# Side-chain edits in a minibinder against a RidA family protein

An exposed β-strand offers a partner backbone hydrogen bonds, but almost any other strand can supply those. Specific recognition must come from the side chains around it. On this RidA family protein from Pseudomonadota, the strand lay between a helix and a proline-containing loop, presenting a mixture of hydrophobic, polar and charged groups to a 68-residue minibinder.

Target sequence: MRVGNTVYLAAQTPVVPETNEVAEGGFEGQLHQTFRNLRAMAQACDCTLANVVQVTVYITDISKFGTMNSIMAEYFPQPYPARTTVGAASLARGTMVAIDAILALPD

Starting binder: SLREILERGFMVDFVFYPDEDGEDIVTIYVFDKNGEEAYPTYYVSDFGDDMAAEMEAYAEELAEELEQ

All structures and binding outcomes here were computed rather than measured. Each mutant of the binder was compared with the template, the best design up to that point.

## Glu7Ile

Glu7, in the binder's first helix, rested against Pro79 of the target loop. As far as predicted binding went, Glu7Ile was about neutral, and the template stayed. Isoleucine touched the same proline, suggesting that this contact did not need a charge.

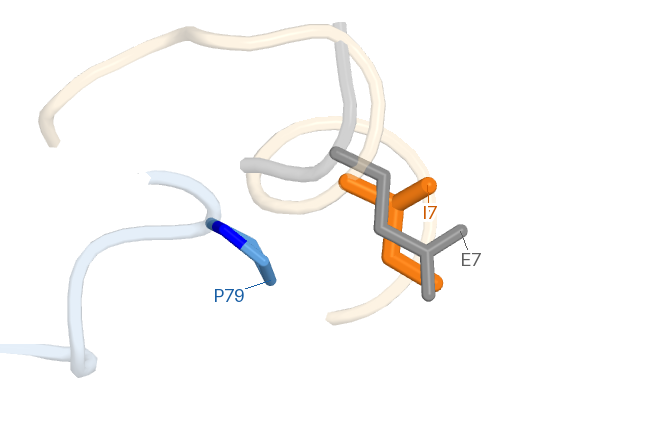
Glu7Ile beside target Pro79, with the old side chain gray, the new one orange and target residues blue. Only one of the repeated predictions is pictured each time, with dashes for its possible hydrogen bonds; some don't hold up in repeat predictions, and the text doesn't count them.

## Glu7Trp + Asp13Trp + Phe14Trp

Besides Glu7, this mutant altered the binder's pairing strand. Asp13 had lain against target Phe65, formed a salt bridge with Arg83 and hydrogen-bonded to Thr85, while Phe14 made backbone hydrogen bonds with Arg83 and Thr85. With these edits, binding would probably have been compromised. No reliable pose emerged; lost polar bonds and added bulk were both plausible causes.

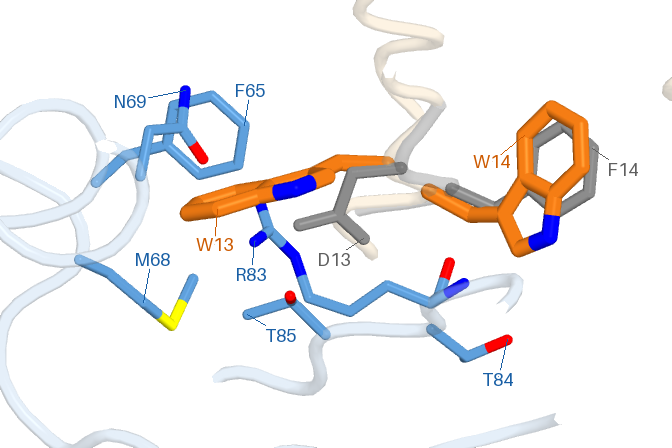
Phe14Trp and Asp13Trp laid onto the earlier pose, near target Phe65, Arg83 and Thr85.

## Glu7Arg + Phe14Gln + Phe16Lys

Glu7 and Phe14 were changed along with Phe16, which had covered target Thr84 and paired through its backbone with Thr85 and Gly87. The mutant's predicted grip was looser than before. Its placement was uncertain, and no edit could be singled out, though the new positive charges may have suited a site bearing Arg83 poorly.

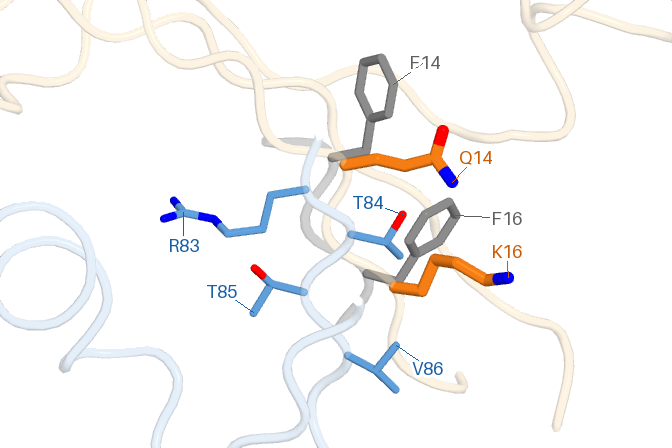
Phe16Lys and Phe14Gln with the target strand from Arg83 to Val86.

## Val15Phe + Asp19Asn + Phe31Trp

Val15 had touched target Ile62, Phe65 and Thr85, Phe31 had leaned on Phe65, and Asp19 had no lasting contact. The new complex was likely tighter, and this mutant became the template. Phe15 kept valine's partners and also reached Ile59, Trp31 lay against Asn69, and Asn19 stayed clear of the target. Fuller coverage of the hydrophobic patch was a reasonable explanation, although the edits shared the credit.

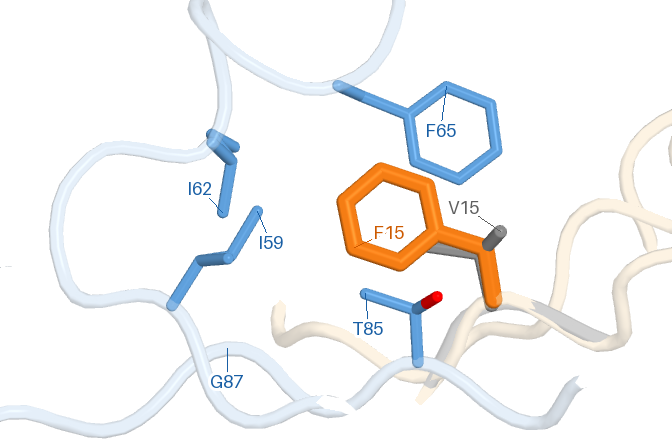
Val15Phe among target Ile59, Ile62, Phe65 and Thr85.

## Asp13Gln

Asp13 linked the binder to target Arg83 and Thr85, beside Phe65. Replacing it with glutamine greatly weakened the predicted interaction and left no dependable pose. A neutral, longer amide cannot form the salt bridge and may have misplaced the hydrogen bonds too.

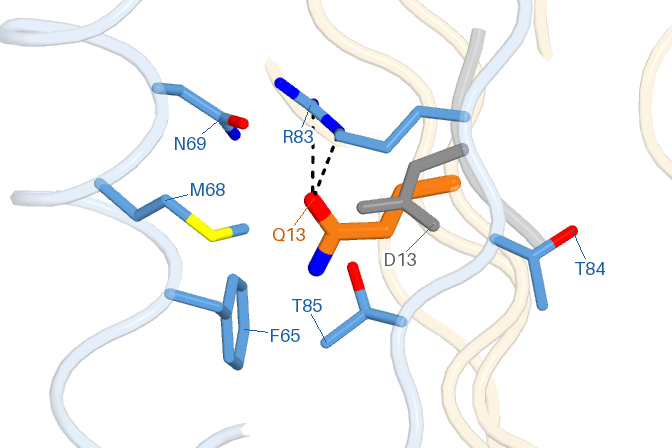
Asp13Gln near target Phe65, Arg83 and Thr85.

## Phe15Leu + Tyr29Lys + Trp31Tyr

Phe15 filled the hydrophobic patch, Tyr29 met target Phe65, and Trp31 met Asn69. For modelled binding, the combination was strongly detrimental. The binder could not be placed with confidence, perhaps because so much aromatic surface facing the target helix was removed at once.

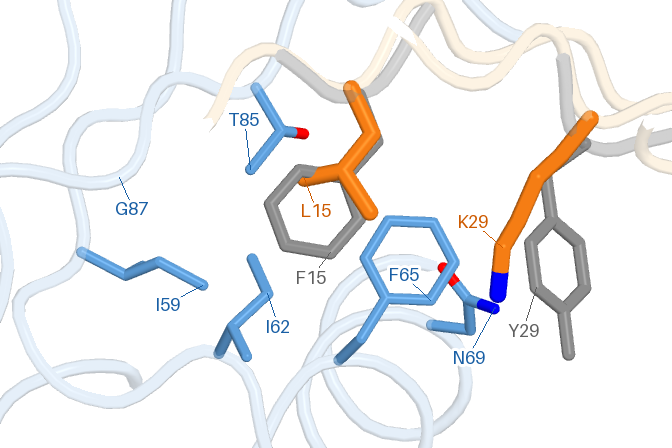
Phe15Leu and Tyr29Lys near target Ile59, Ile62, Phe65 and Asn69.

## Leu6Ala + Glu7Gln + Gly9Ala

Leu6 had rested on target Ala82 and Glu7 on Pro79, while Gly9 grazed Gln78 and Tyr80. With these edits, binding would probably have been badly compromised, and no convincing pose was found. Since position 7 had tolerated isoleucine, suspicion fell more on shortening Leu6 or restricting the glycine loop.

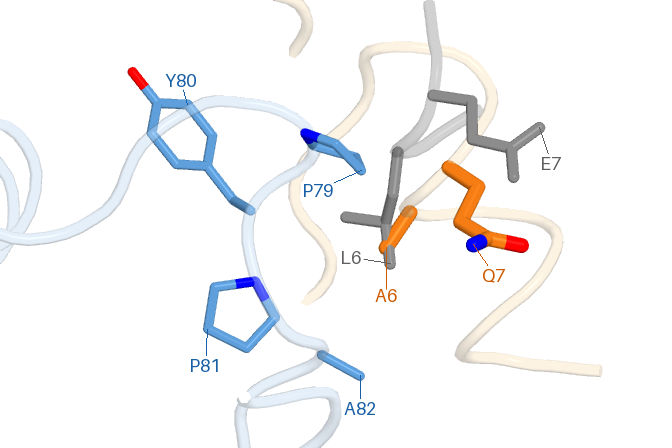
Leu6Ala and Glu7Gln beside target residues Pro79 to Ala82.

## Met11Gln + Phe15Val + Trp31Phe

Met11 had lain against target Asn69 and Tyr80; the other edits restored the starting residues facing the hydrophobic patch and helix. The computed grip was looser than before, with no trustworthy pose. The starting design had docked with Val15 and Phe31, so the more polar residue at 11 may have contributed.

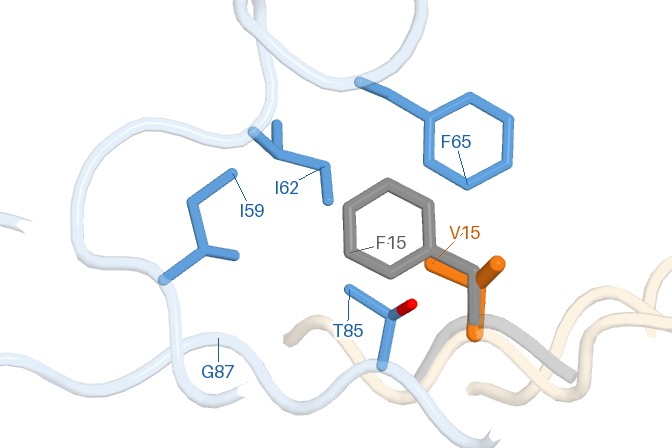
Phe15Val near target Ile59, Ile62, Phe65 and Thr85.

## Phe16Glu

The ring of Phe16 covered target Thr84, next to its backbone bonds with Thr85 and Gly87. The complex bearing Phe16Glu was likely looser than the template's, and its geometry was unresolved. Glutamate offers the same backbone groups, so the loss probably reflected poorer packing or a weaker tendency to form a strand.

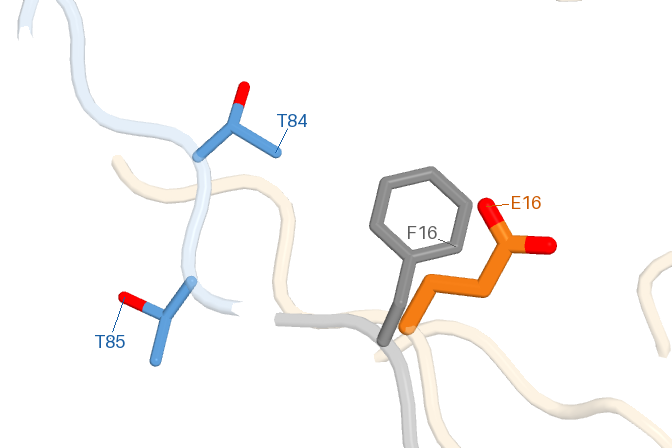
Phe16Glu beside target Thr84 and Thr85.

## Val12Ala + Phe14Asn + Pro40Arg

Val12 had bonded through its backbone to target Arg83, and Phe14 to Arg83 and Thr85; Pro40 had no steady partner. Together the edits strengthened the predicted interaction and were carried forward. Asn14 kept the backbone bonds, Ala12 only brushed Arg83, and Arg40 found no partner. The contacts did not explain the gain, but a ring at 14 was evidently dispensable.

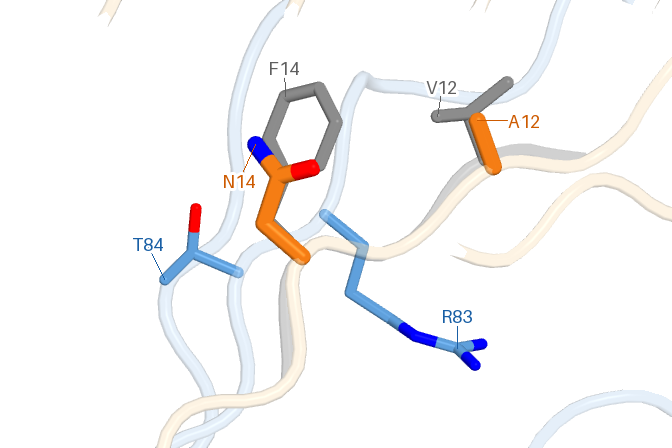
Phe14Asn and Val12Ala opposite target Arg83 and Thr84.

## Ala12Phe

Ala12 was in only light contact with target Arg83. In terms of predicted binding, Ala12Phe was severely detrimental and gave no credible pose. Valine and alanine had both fitted here, suggesting too little room for a ring.

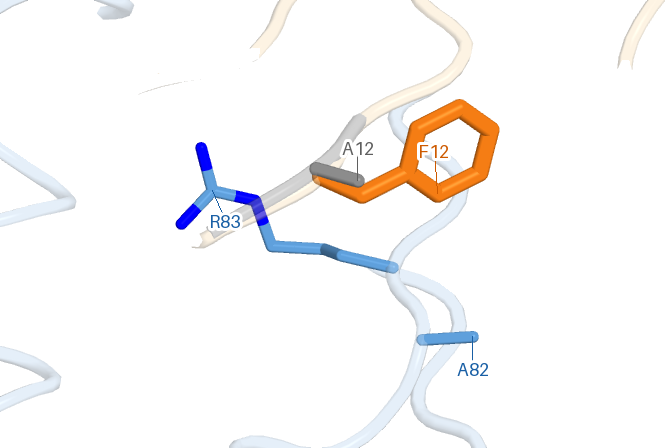
Ala12Phe next to target Ala82 and Arg83.

## Asn34Asp

Asn34 sat in a binder loop without steady target contact. With aspartate there, binding would probably have been compromised, so the template was kept. Asp34 found no partner either, leaving the loss unexplained.

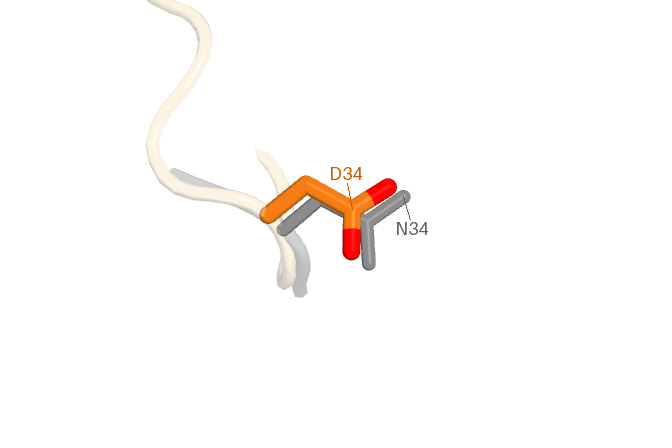
Asn34Asp, with no target residue close enough to draw.

## Tyr29Lys + Lys33Leu

Tyr29 lay against target Phe65, whereas Lys33 had no persistent contact. The mutant's expected grip was much looser, and its pose was undetermined. Both mutants containing Lys29 had fared badly, consistent with a useful aromatic contact, though neither isolated that edit.

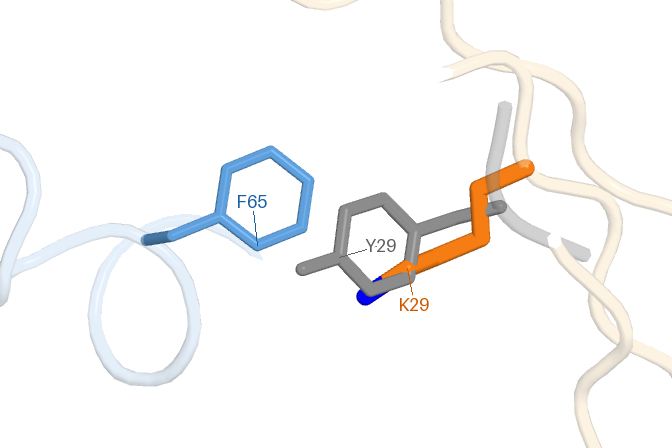
Tyr29Lys beside target Phe65.

## Tyr39His

Tyr39, in the binder's third strand, did not steadily touch the target. The complex with His39 was likely tighter, and this mutant became the template. Histidine made no regular contact either, so any benefit was presumably indirect.

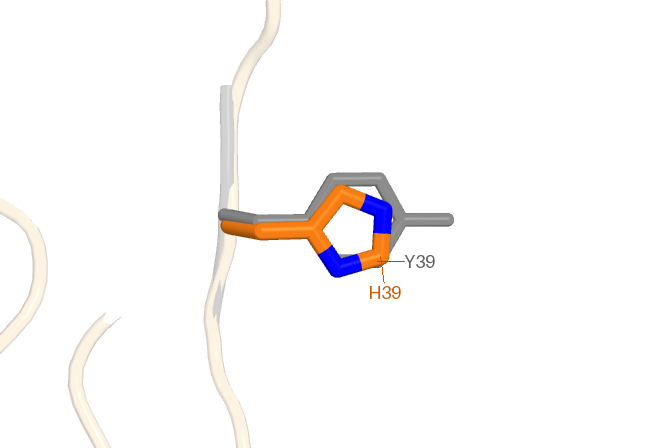
Tyr39His, with no target residue within drawing range.

## Pro18Lys + Tyr42Phe

Neither Pro18, in the pairing strand, nor Tyr42, in the third strand, had a steady target partner. The pair strengthened the modelled interaction and was retained. Both new residues stayed off the target, but binder Phe16 now also touched Val86. Removing proline may have let the strand settle closer, although the edits were not separated.

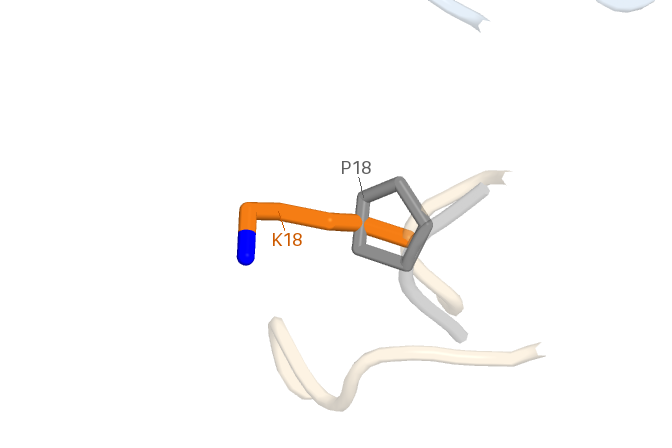
Pro18Lys, with no target residue near enough to show.

## Phe16Leu + Trp31Gln

Phe16 covered target Thr84 and Val86, and Trp31 by now spanned Phe65 and Asn69. For computed binding, this pair was highly detrimental. Leu16 preserved the backbone bonds but lost the packing, and Gln31 disengaged. New hydrogen bonds, from binder Asp13 to the target's Thr84 backbone and from binder Tyr29 to target Asn69, apparently could not make up for the missing rings.

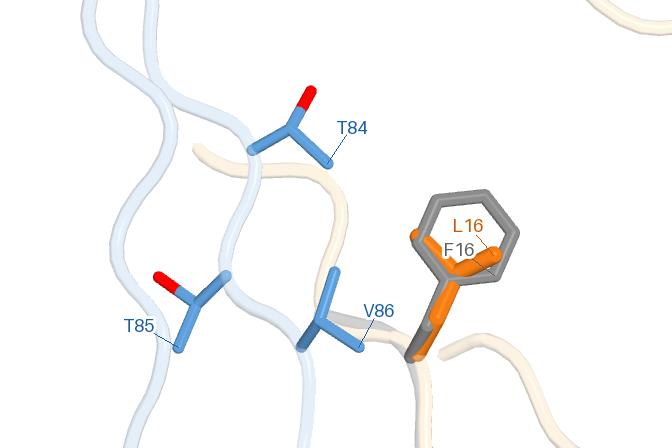
Phe16Leu opposite target Thr84, Thr85 and Val86.

## Glu7Met + Met11Asp + Phe15Val

Glu7 touched target Pro79, Met11 touched Asn69 and Tyr80, and Phe15 reached across to Ile59. With these edits, binding would probably have suffered greatly. Met7 kept the proline contact, and Asp11 kept Tyr80 while trading Asn69 for a salt bridge with Arg83. Val15 fell short of Ile59, and binder Asp13 lost a contact it had acquired with Thr84. Lost packing seemingly outweighed the added ion pair.

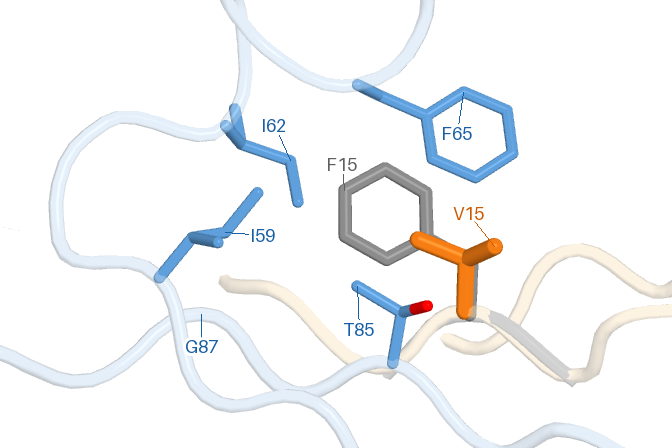
Phe15Val with target Ile59, Ile62, Phe65 and Thr85.

## Phe15Arg

Phe15 nestled among target Ile59, Ile62, Phe65 and Thr85. The Phe15Arg mutant's predicted grip was far looser. Arginine kept only Ile62 and Phe65, while binder Asp13, Phe16 and Tyr17 lost their packing against target Thr84, Val86 and Ile62, respectively. A charged group probably suited this nonpolar patch poorly and unsettled the neighbouring residues.

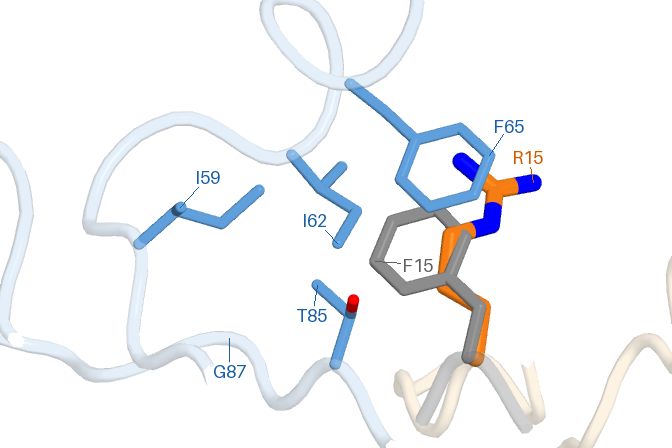
Phe15Arg among target Ile59, Ile62, Phe65 and Thr85.

## Phe15Val + Trp31Phe + Glu37Val

Phe15 occupied the hydrophobic patch, Trp31 covered target Phe65 and Asn69, and Glu37 had no steady contact. The resulting complex was likely much looser than the template's. Phe31 kept both partners and Val37 gained none, but Val15 again missed Ile59, and binder Asp13 and Phe16 slipped off target Thr84 and Val86. This pointed to position 15, without isolating it.

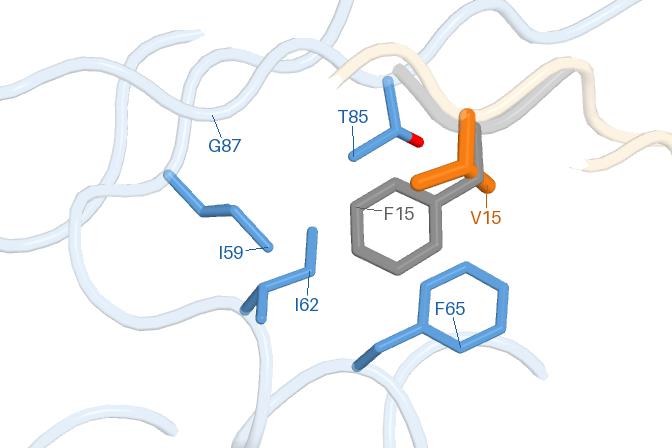
Phe15Val facing target Ile59, Ile62, Phe65 and Thr85.

## The resulting design and the site's preferences

The best design carried Val12Ala + Phe14Asn + Val15Phe + Pro18Lys + Asp19Asn + Phe31Trp + Tyr39His + Pro40Arg + Tyr42Phe. It was predicted to bind far better than the starting binder, with a confidently modelled interface.

Final binder: SLREILERGFMADNFFYKNEDGEDIVTIYVWDKNGEEAHRTFYVSDFGDDMAAEMEAYAEELAEELEQ

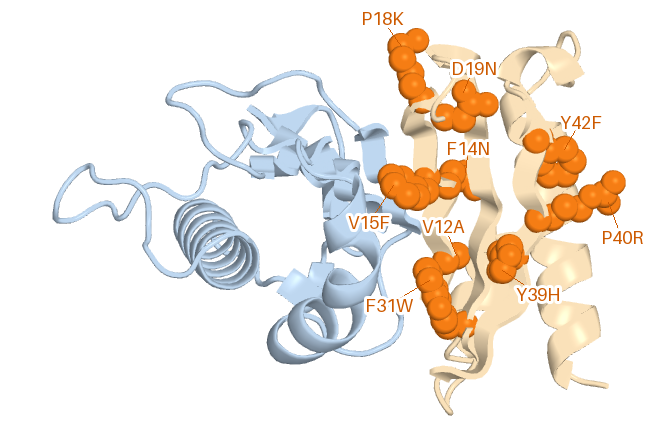
The final complex, with the target pale blue, the binder pale orange and side chains that differ from the start as orange spheres.

The predictions favored a binder strand pairing through positions 12, 14 and 16 with target Arg83, Thr85 and Gly87. Along it, they preferred a small residue at 12, aspartate at 13 for Arg83 and Thr85, phenylalanine at 15 for the patch of Ile59, Ile62 and Phe65, and phenylalanine at 16 over Thr84 and Val86. Asparagine sufficed at 14.

Around that core, the favored designs kept binder Tyr17, Tyr29 and Trp31 against the target helix, Met11 against target Asn69 and Tyr80, and Leu6 on target Ala82, though these were never varied alone. Position 7 accepted glutamate or isoleucine. The predictions argued against bulk at 12, loss of the carboxylate at 13, charge at 15 or 16, and giving up nonpolar packing in exchange for extra polar bonds.